# Side-chain swaps in a nanobody against a Cro/CI family regulator

The target was a Cro/CI family transcriptional regulator from Betaproteobacteria.

Target sequence: MQLKEYCAHERGRQRAIAEKIGIAYAYMNQIVTGHRPIPIEYCASIELATDGEVTRQEMRPDDWHKIWPELAG

Starting nanobody (numbered sequentially, not by an antibody scheme): QVQLQESGGGLVQAGGSLRLSCAASGRTSNIAVMGWYRQAPGKERELVATIYLLGLTNYADSVRGRFTIARDNAKNTVYLQMNSLNPEDTAVYYCNALQQDDETGAIDKYWGQGTQVTVSS

Here is the predicted structure of the unmutated complex.
Amino acid sequence: MQLKEYCAHERGRQRAIAEKIGIAYAYMNQIVTGHRPIPIEYCASIELATDGEVTRQEMRPDDWHKIWPELAG
Amino acid sequence: QVQLQESGGGLVQAGGSLRLSCAASGRTSNIAVMGWYRQAPGKERELVATIYLLGLTNYADSVRGRFTIARDNAKNTVYLQMNSLNPEDTAVYYCNALQQDDETGAIDKYWGQGTQVTVSS
């Protein structure tokens, strides 16, 4: 699932992710709305905070295997 | 825009240890991942270890428990401590860095020229 889609399904999801990964709500909002790219160092933490509903591969569909070769199996 | 310089390779007897270093220079902002790959003669380059800006690490199964990756973010330098070396670890070791553009999010990948590690029996 896309991060923006996940956060839109229920009020409070965006704030919960920001709190779990330790970033400011305003910064998280910039990421979710697409005003700022998702920093790759947070992708694994976002995946965990969403219980796997938003994966690293879905956050970087075009180049995840270049970033996380360990996920290619 | 980023140059990577490896050091610390050499010849060592089996069971021994080496510590590799790699320093990044140039336009070094937002180096999100640093790591090491290796290539033995006649083989493809393979991932050895990576370390993220925030400290998350990943290791190939063949080196887990024997190798330790660390980085000094202030110096943009990554280290690979290699213990309990065996002849199968003989390879050219390449430093690698992933830099993320702050505006576009695009990833640029950089490589060092490599340093030879030779483990004799």

Every structure and binding verdict here came from computation, and none was measured.

## Asn58Tyr, Leu98Arg and Gly105Pro

I'd call this mutant a heavy loser for predicted binding against the starting design. Originally, binder Asn58 lay against target Glu70, Leu98 touched target Ile67, and the Gly105 backbone hydrogen-bonded to target Arg60. The mutant had no reliable docked structure, so explanations were guesses: arginine might have put charge against a hydrophobic patch, or proline might have distorted the binder's CDR3 loop.

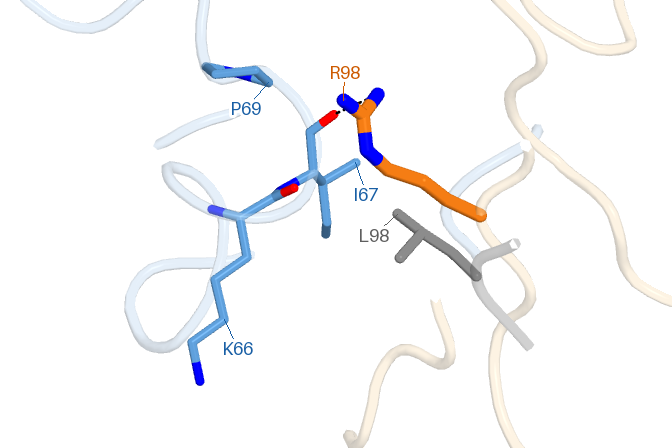
Leu98Arg with target Lys66, Ile67 and Pro69; old side chains are gray, new ones orange and target residues blue. Throughout, dashed lines are the polar contacts of just the one model drawn; the discussion ignores those that don't recur across predictions.

## Tyr52Ala, Gln100Gly, Glu103Asn and Gly105Ser

In this model, these swaps appeared to leave the binder far worse at binding. Binder Tyr52 had hydrogen-bonded to target Trp68, and Gln100 to the target backbone at Ile38 and Ile40. Alanine and glycine lack the side-chain groups for such bonds, a plausible cost, though the mutant could not be placed with confidence.

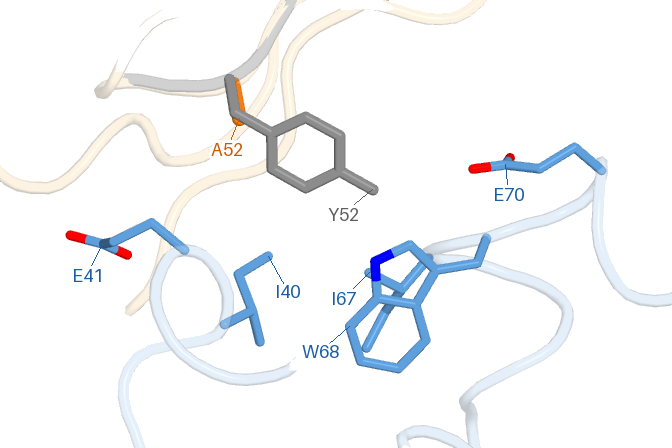
Tyr52Ala, overlaid on the earlier design's pose, with target Ile40, Glu41, Ile67, Trp68 and Glu70.

## Leu53Arg, Thr57Ile and Glu103Arg

The predicted binding outcome for this mutant, compared with the running best, was a gain. In CDR2, binder Leu53 had only grazed target Glu41, whereas arginine formed a salt bridge with it. Position 57 still made no lasting contact, and position 103 still just brushed target Pro37. The charge pair was the visible explanation, although no mutant isolated it. All three swaps were carried forward.

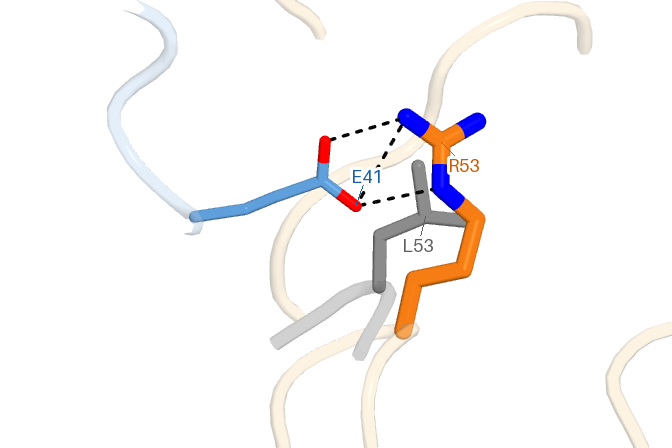
Leu53Arg with target Glu41.

## Tyr52Phe, Gln100Glu and Lys109Glu

Honestly, this mutant looked like an improvement in predicted binding, and it became the running best. Binder residue 52 gave up its hydrogen bond to target Trp68, and as phenylalanine nestled against target Ile40, Ile67 and Trp68, a fittingly hydrophobic patch.

Binder Glu100 lost glutamine's bond to the target's Ile38 backbone, kept the one to Ile40, and gained a salt bridge with target Arg60. Binder Glu109 formed another with target Lys66, where two lysines had been neighbors. Better charge matching probably helped, but the swaps shared the credit.

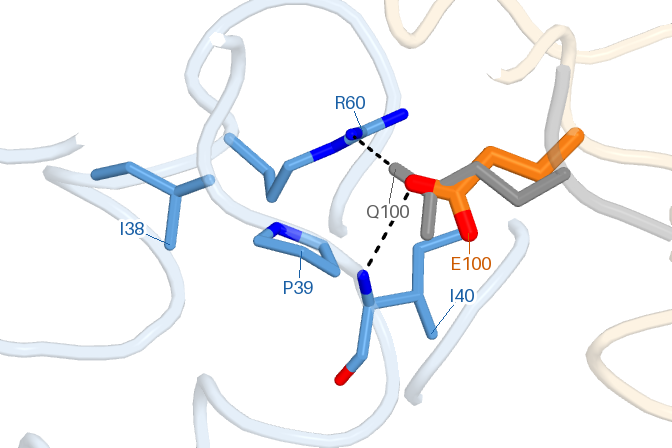
Gln100Glu with target Ile38, Pro39, Ile40 and Arg60.

## Phe52Pro, Glu100Gln and Ile107Val

With these swaps in place, the binder was predicted to hold the target more loosely. Binder Pro52 touched target Glu41 instead of the hydrophobic patch, and Val107 shifted its packing from target Asp63 and Lys66 to Ile40. Gln100 recovered its bond to the target's Ile38 backbone but lost the Arg60 salt bridge, suggesting that the charge was worth more.

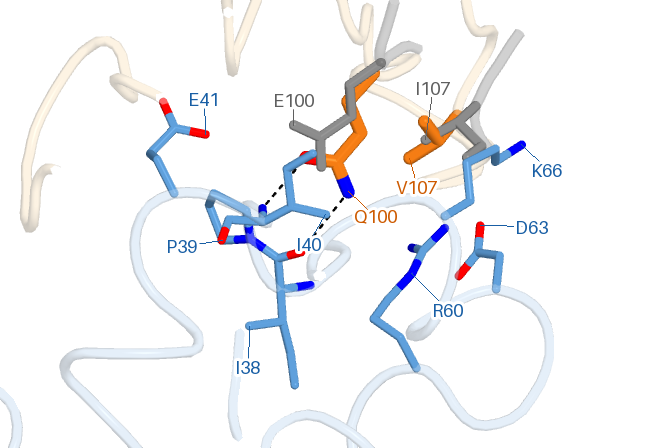
Glu100Gln and Ile107Val with target residues including Ile38, Ile40, Arg60, Asp63 and Lys66.

## Arg53Tyr, Leu56Val, Gly105His and Ile107Gln

I'd call this combination a loser for predicted binding. Binder Tyr53 lost the salt bridge to target Glu41, and Val56 no longer brushed target Ala44. Polar Gln107 kept contact with target Asp63 but not Lys66. His105 added packing against target Pro39, which apparently did not make up the difference.

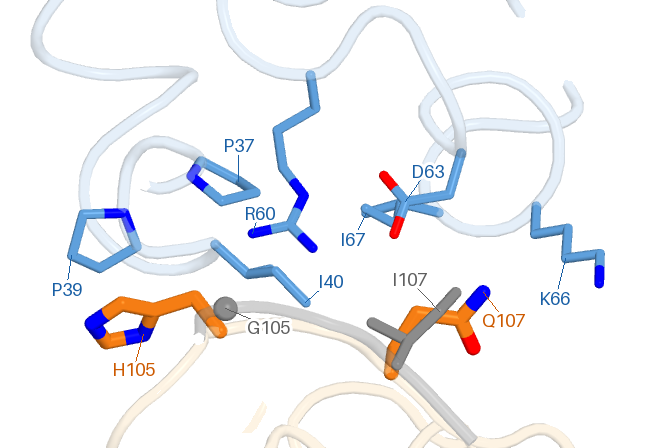
Ile107Gln and Gly105His with target residues including Pro39, Arg60, Asp63 and Lys66.

## Leu56Ala, Asn58Ile and Ile107Arg

In this model, the mutant appeared much worse at binding. Binder Arg107 gained a salt bridge with target Asp63, but also brought positive charge beside target Lys66. Ile58 could not keep asparagine's hydrogen bond to target Glu70, Ala56 made no stable contact, and binder Leu47 and Leu98 lost packing. A new salt bridge was no guarantee of progress.

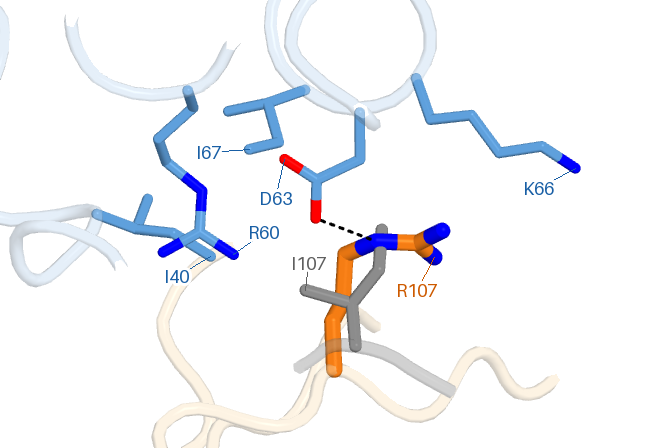
Ile107Arg with target Ile40, Arg60, Asp63, Lys66 and Ile67.

## Phe52Val, Leu98Phe and Arg103Trp

Against the running best, the computed binding outcome was a large loss. Binder Val52 fell out of contact with the hydrophobic patch, and framework Leu47 left target Pro69 and Glu70. Phe98 touched target Lys66 and Ile67 just as leucine had, while Trp103 only skimmed target Pro37. The larger rings bought no new partners.

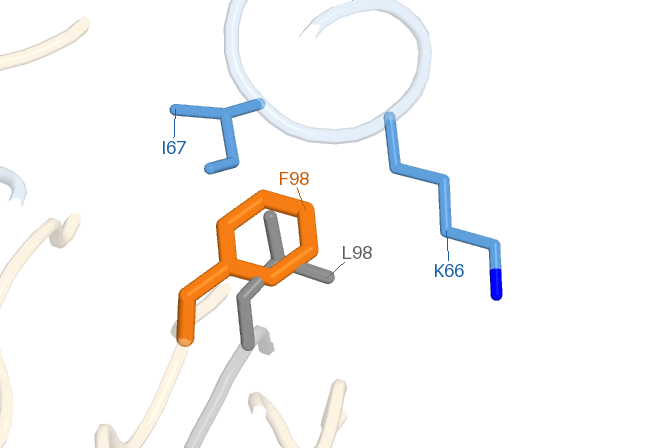
Leu98Phe with target Lys66 and Ile67.

## Phe52Lys, Leu54Gly, Leu98Phe and Glu100Pro

Frankly, this mutant looked like a long step backward in predicted binding. No trustworthy complex emerged. Binder Phe52 had covered the hydrophobic patch, Leu54 had leaned on target Glu41, and Glu100 had paired with target Arg60. Lysine, glycine and proline were each chemically ill suited to the job they inherited.

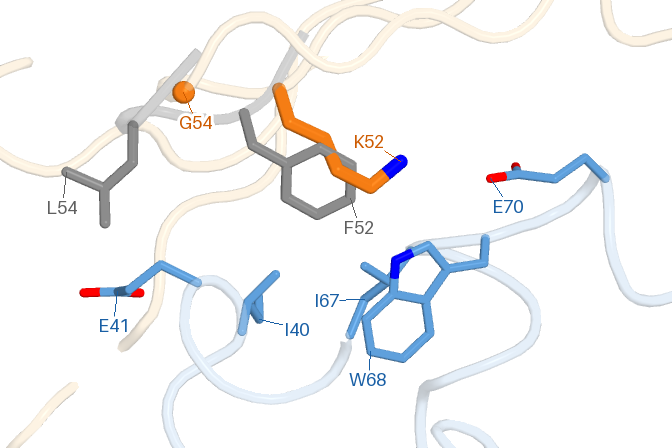
Phe52Lys and Leu54Gly with target Ile40, Glu41, Ile67, Trp68 and Glu70.

## Ala32Tyr, Phe52Lys, Arg103Tyr and Ile107Leu

Once these swaps were made, modelled binding became far weaker. Binder Tyr32, in CDR1, reached beyond target Ile40 to Glu41 and Ile67, and Leu107 also picked up target Ile67. Lys52 traded some hydrophobic packing for a salt bridge with target Glu70, while binder Asn58 lost its hydrogen bond there and Leu47 and Leu54 lost packing. The newcomers may have displaced their neighbors.

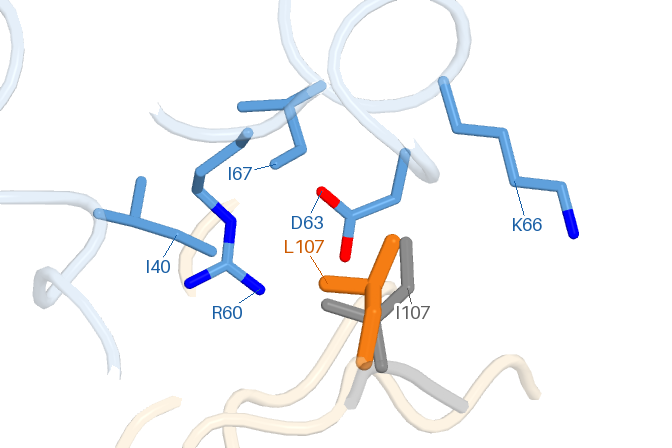
Ile107Leu with target Ile40, Arg60, Asp63, Lys66 and Ile67.

## Glu100Phe, Gly105Ile and Ile107Leu

I'd call this mutant a loser by a wide margin for predicted binding. Binder Phe100 lay against target Pro37, Ile40 and Arg60, but could form neither of glutamate's polar links. Ile105 added contact with target Pro37, Leu107 exchanged target Lys66 for Ile67, and Phe52 slipped off target Ile40. Hydrophobic bulk seemed a poor substitute for a matched charge.

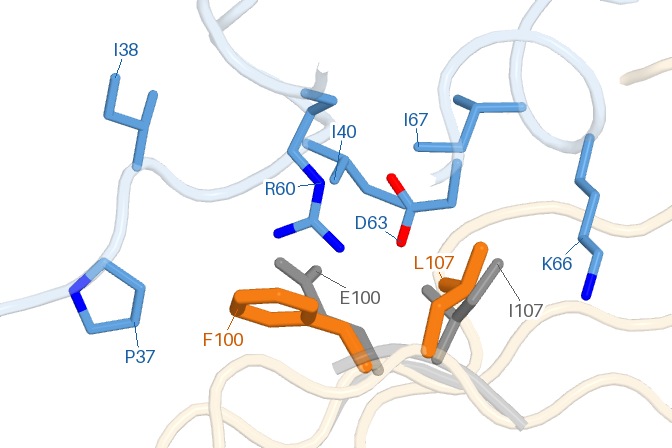
Glu100Phe and Ile107Leu with target residues including Pro37, Ile40, Arg60, Lys66 and Ile67.

## Arg103His, Gly105Ile and Ile107Tyr

The model suggested that these swaps left the binder far worse at binding. Binder Gly105 had met target Arg60 through its backbone, and Ile107 had rested on target Asp63 and Lys66. Enlarging both might have crowded CDR3, but there was no dependable pose in which to check.

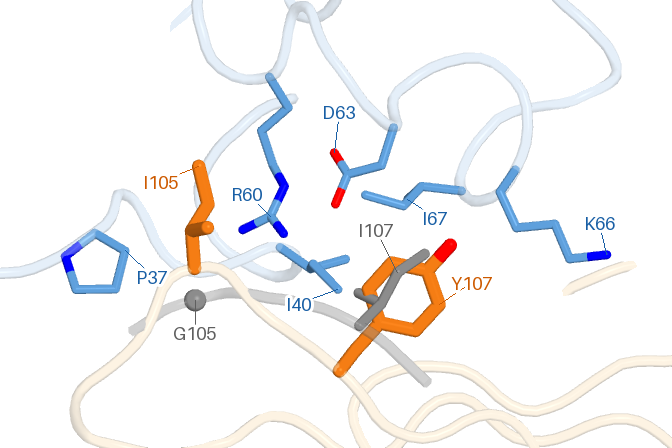
Ile107Tyr and Gly105Ile with target residues including Pro37, Arg60, Asp63 and Lys66.

## Ala32Val, Phe52Ile and Gly105Asp

The predicted binding outcome, relative to the running best, was a steep loss. Binder Val32 stayed on target Ile40, while Ile52 retained only target Trp68. Asp105 kept the backbone bond to target Arg60 and added a salt bridge with target Arg36. These contacts did not explain so large a drop; glycine may have allowed a loop shape that other residues resist.

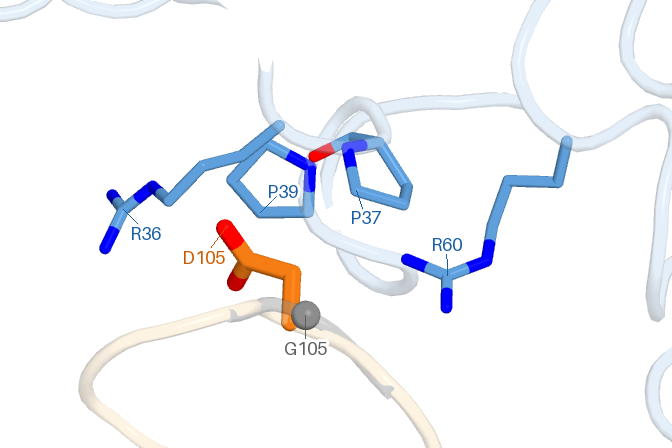
Gly105Asp with target Arg36, Pro37, Pro39 and Arg60.

## Leu56Met, Glu100Ile and Glu109Asn

Honestly, this mutant looked like a major setback for predicted binding. It removed the binder's negative charges opposite both target Arg60 and target Lys66, whereas Leu56 had been only marginally involved. Losing those salt bridges was the likeliest cause, though the mutant's placement was too uncertain to interpret.

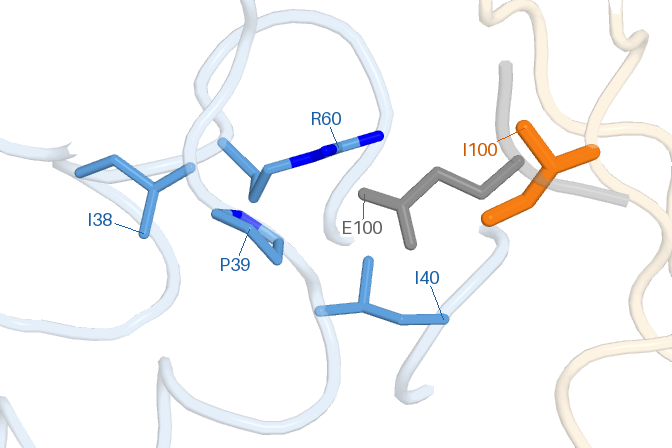
Glu100Ile with target Ile38, Pro39, Ile40 and Arg60.

## Leu54Ser, Leu98Phe and Thr104Asp

Carrying these swaps, the binder was expected to grip the target more loosely. Binder Ser54 only grazed target Glu41, where the longer leucine had packed. Phe98 kept target Lys66 but lost Ile67, and position 104 stayed on the fringe near target Pro37. Thinner packing at 54 and 98 offered a reasonable explanation.

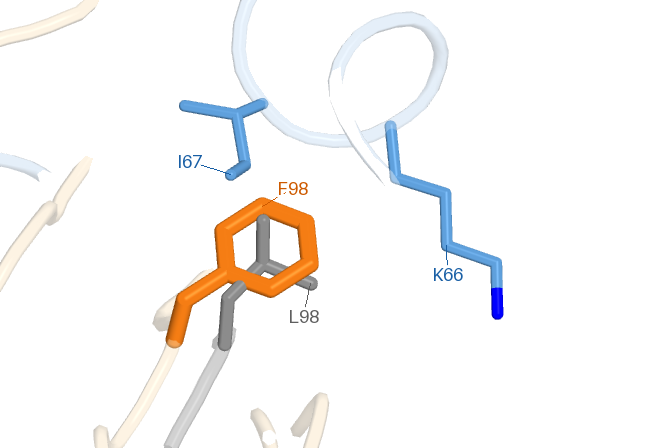
Leu98Phe with target Lys66 and Ile67.

## Leu98Phe, Glu100Leu, Gly105Tyr and Glu109Gln

I'd call this set a severe loser for predicted binding. Binder Leu100 touched only target Pro39, and Gln109 scarcely reached target Lys66, so both glutamate salt bridges were gone. Phe98 kept leucine's partners, and Tyr105 spread over target Arg36 and Pro39. Again, added packing did not seem to replace charge pairing.

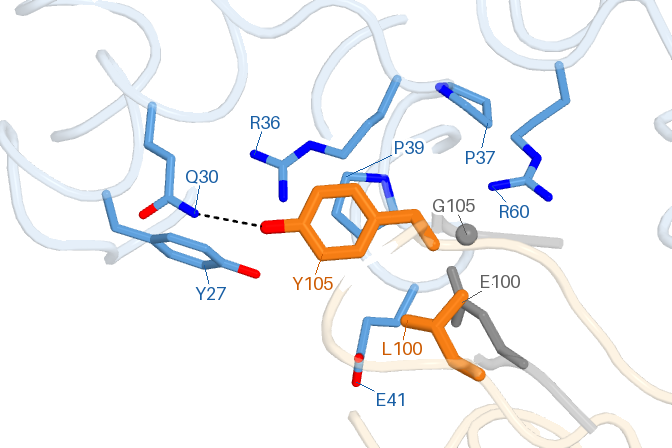
Gly105Tyr and Glu100Leu with target residues including Arg36, Pro37, Pro39 and Arg60.

## Phe52Ala, Arg103Ser, Thr104Ser and Glu109Lys

In this model, the mutant appeared no better or worse at binding, and the running best stayed. Binder Ala52 left the hydrophobic patch, and Lys109 replaced the salt bridge to target Lys66 with a bond to its backbone. The serines made only glancing contact, but binder Glu100 gained a salt bridge with target Arg36, perhaps compensating. Neither Phe52 nor Glu109 was indispensable here, so their removal alone could not safely explain earlier losses.

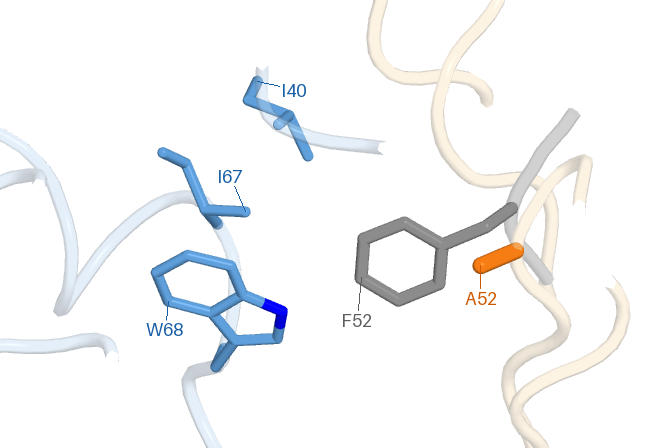
Phe52Ala with target Ile40, Ile67 and Trp68.

## Val33Phe, Leu98Phe, Asp102Glu and Ile107Val

Set against the running best, the computed binding outcome was a large loss. Binder Phe33 settled against target Ile67 while residue 98 lost that contact, hinting that the rings competed for space. The shorter Val107 no longer rested firmly on target Asp63 and Lys66, and Glu102 only brushed target Arg36.

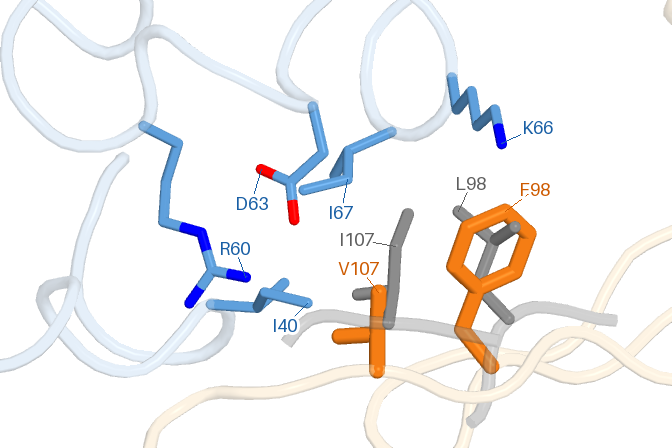
Ile107Val and Leu98Phe with target Ile40, Arg60, Asp63, Lys66 and Ile67.

## Met34Leu, Arg53Leu, Asn58Tyr and Ala106Gly

Honestly, this mutant looked like an improvement in predicted binding, and all its swaps were kept. Binder Leu53 gave up the salt bridge to target Glu41, and Tyr58 lay against target Glu70 without asparagine's hydrogen bond. Leu34 made no stable contact, and Gly106 just grazed target Arg60.

The contacts did not explain the gain, which might have come from tyrosine's broader surface or a more pliable CDR3. Arg53 had evidently been dispensable, and Asn58Tyr, part of the first mutant's loss, was acceptable in different company.

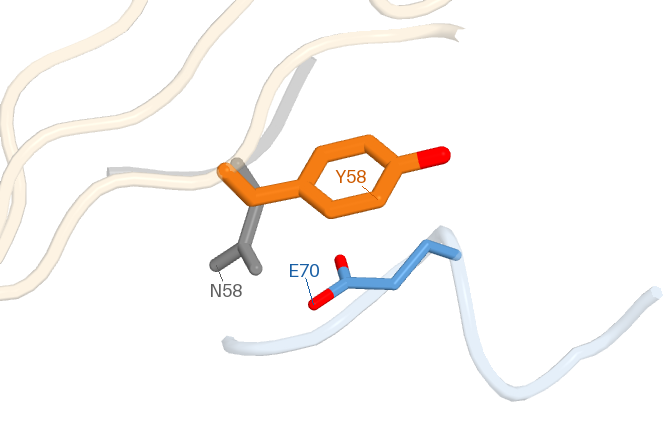
Asn58Tyr with target Glu70.

## The resulting design

That mutant was the overall best, predicted to bind far better than the start, with a confidently modelled interface. Its net changes were Met34Leu, Tyr52Phe, Thr57Ile, Asn58Tyr, Gln100Glu, Glu103Arg, Ala106Gly and Lys109Glu.

Final sequence: QVQLQESGGGLVQAGGSLRLSCAASGRTSNIAVLGWYRQAPGKERELVATIFLLGLIYYADSVRGRFTIARDNAKNTVYLQMNSLNPEDTAVYYCNALQEDDRTGGIDEYWGQGTQVTVSS

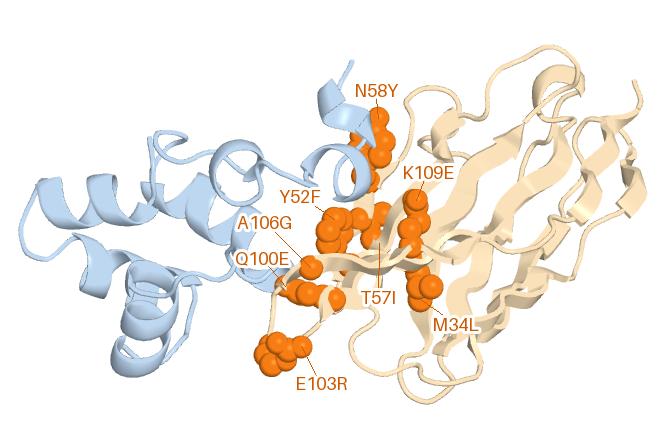
The whole final complex, with the target pale blue, the binder pale orange and side chains differing from the start as orange spheres.

## What the predictions favored

The predictions favored hydrophobic cover for target Ile40, Ile67 and Trp68, supplied by binder Ala32, Phe52 and Leu98. Around that patch, binder Leu47 rested on target Pro69, Leu54 on target Glu41, Tyr58 on target Glu70, and Ile107 on target Asp63 and Lys66.

They also favored acidic side chains opposite the target's basic ones: binder Glu100 for Arg60 and, less strictly, binder Glu109 for Lys66. Backbone hydrogen bonds from binder Asp102 and Gly105 engaged target Arg36 and Arg60.

Every mutant that replaced binder Leu98, Glu100, Gly105 or Ile107 was predicted to bind worse, although each carried other swaps too. The results argued for keeping glutamate at 100, glycine at 105 and medium-sized aliphatic residues at 98 and 107, and for avoiding extra bulk or a new salt bridge that came at the expense of the existing fit.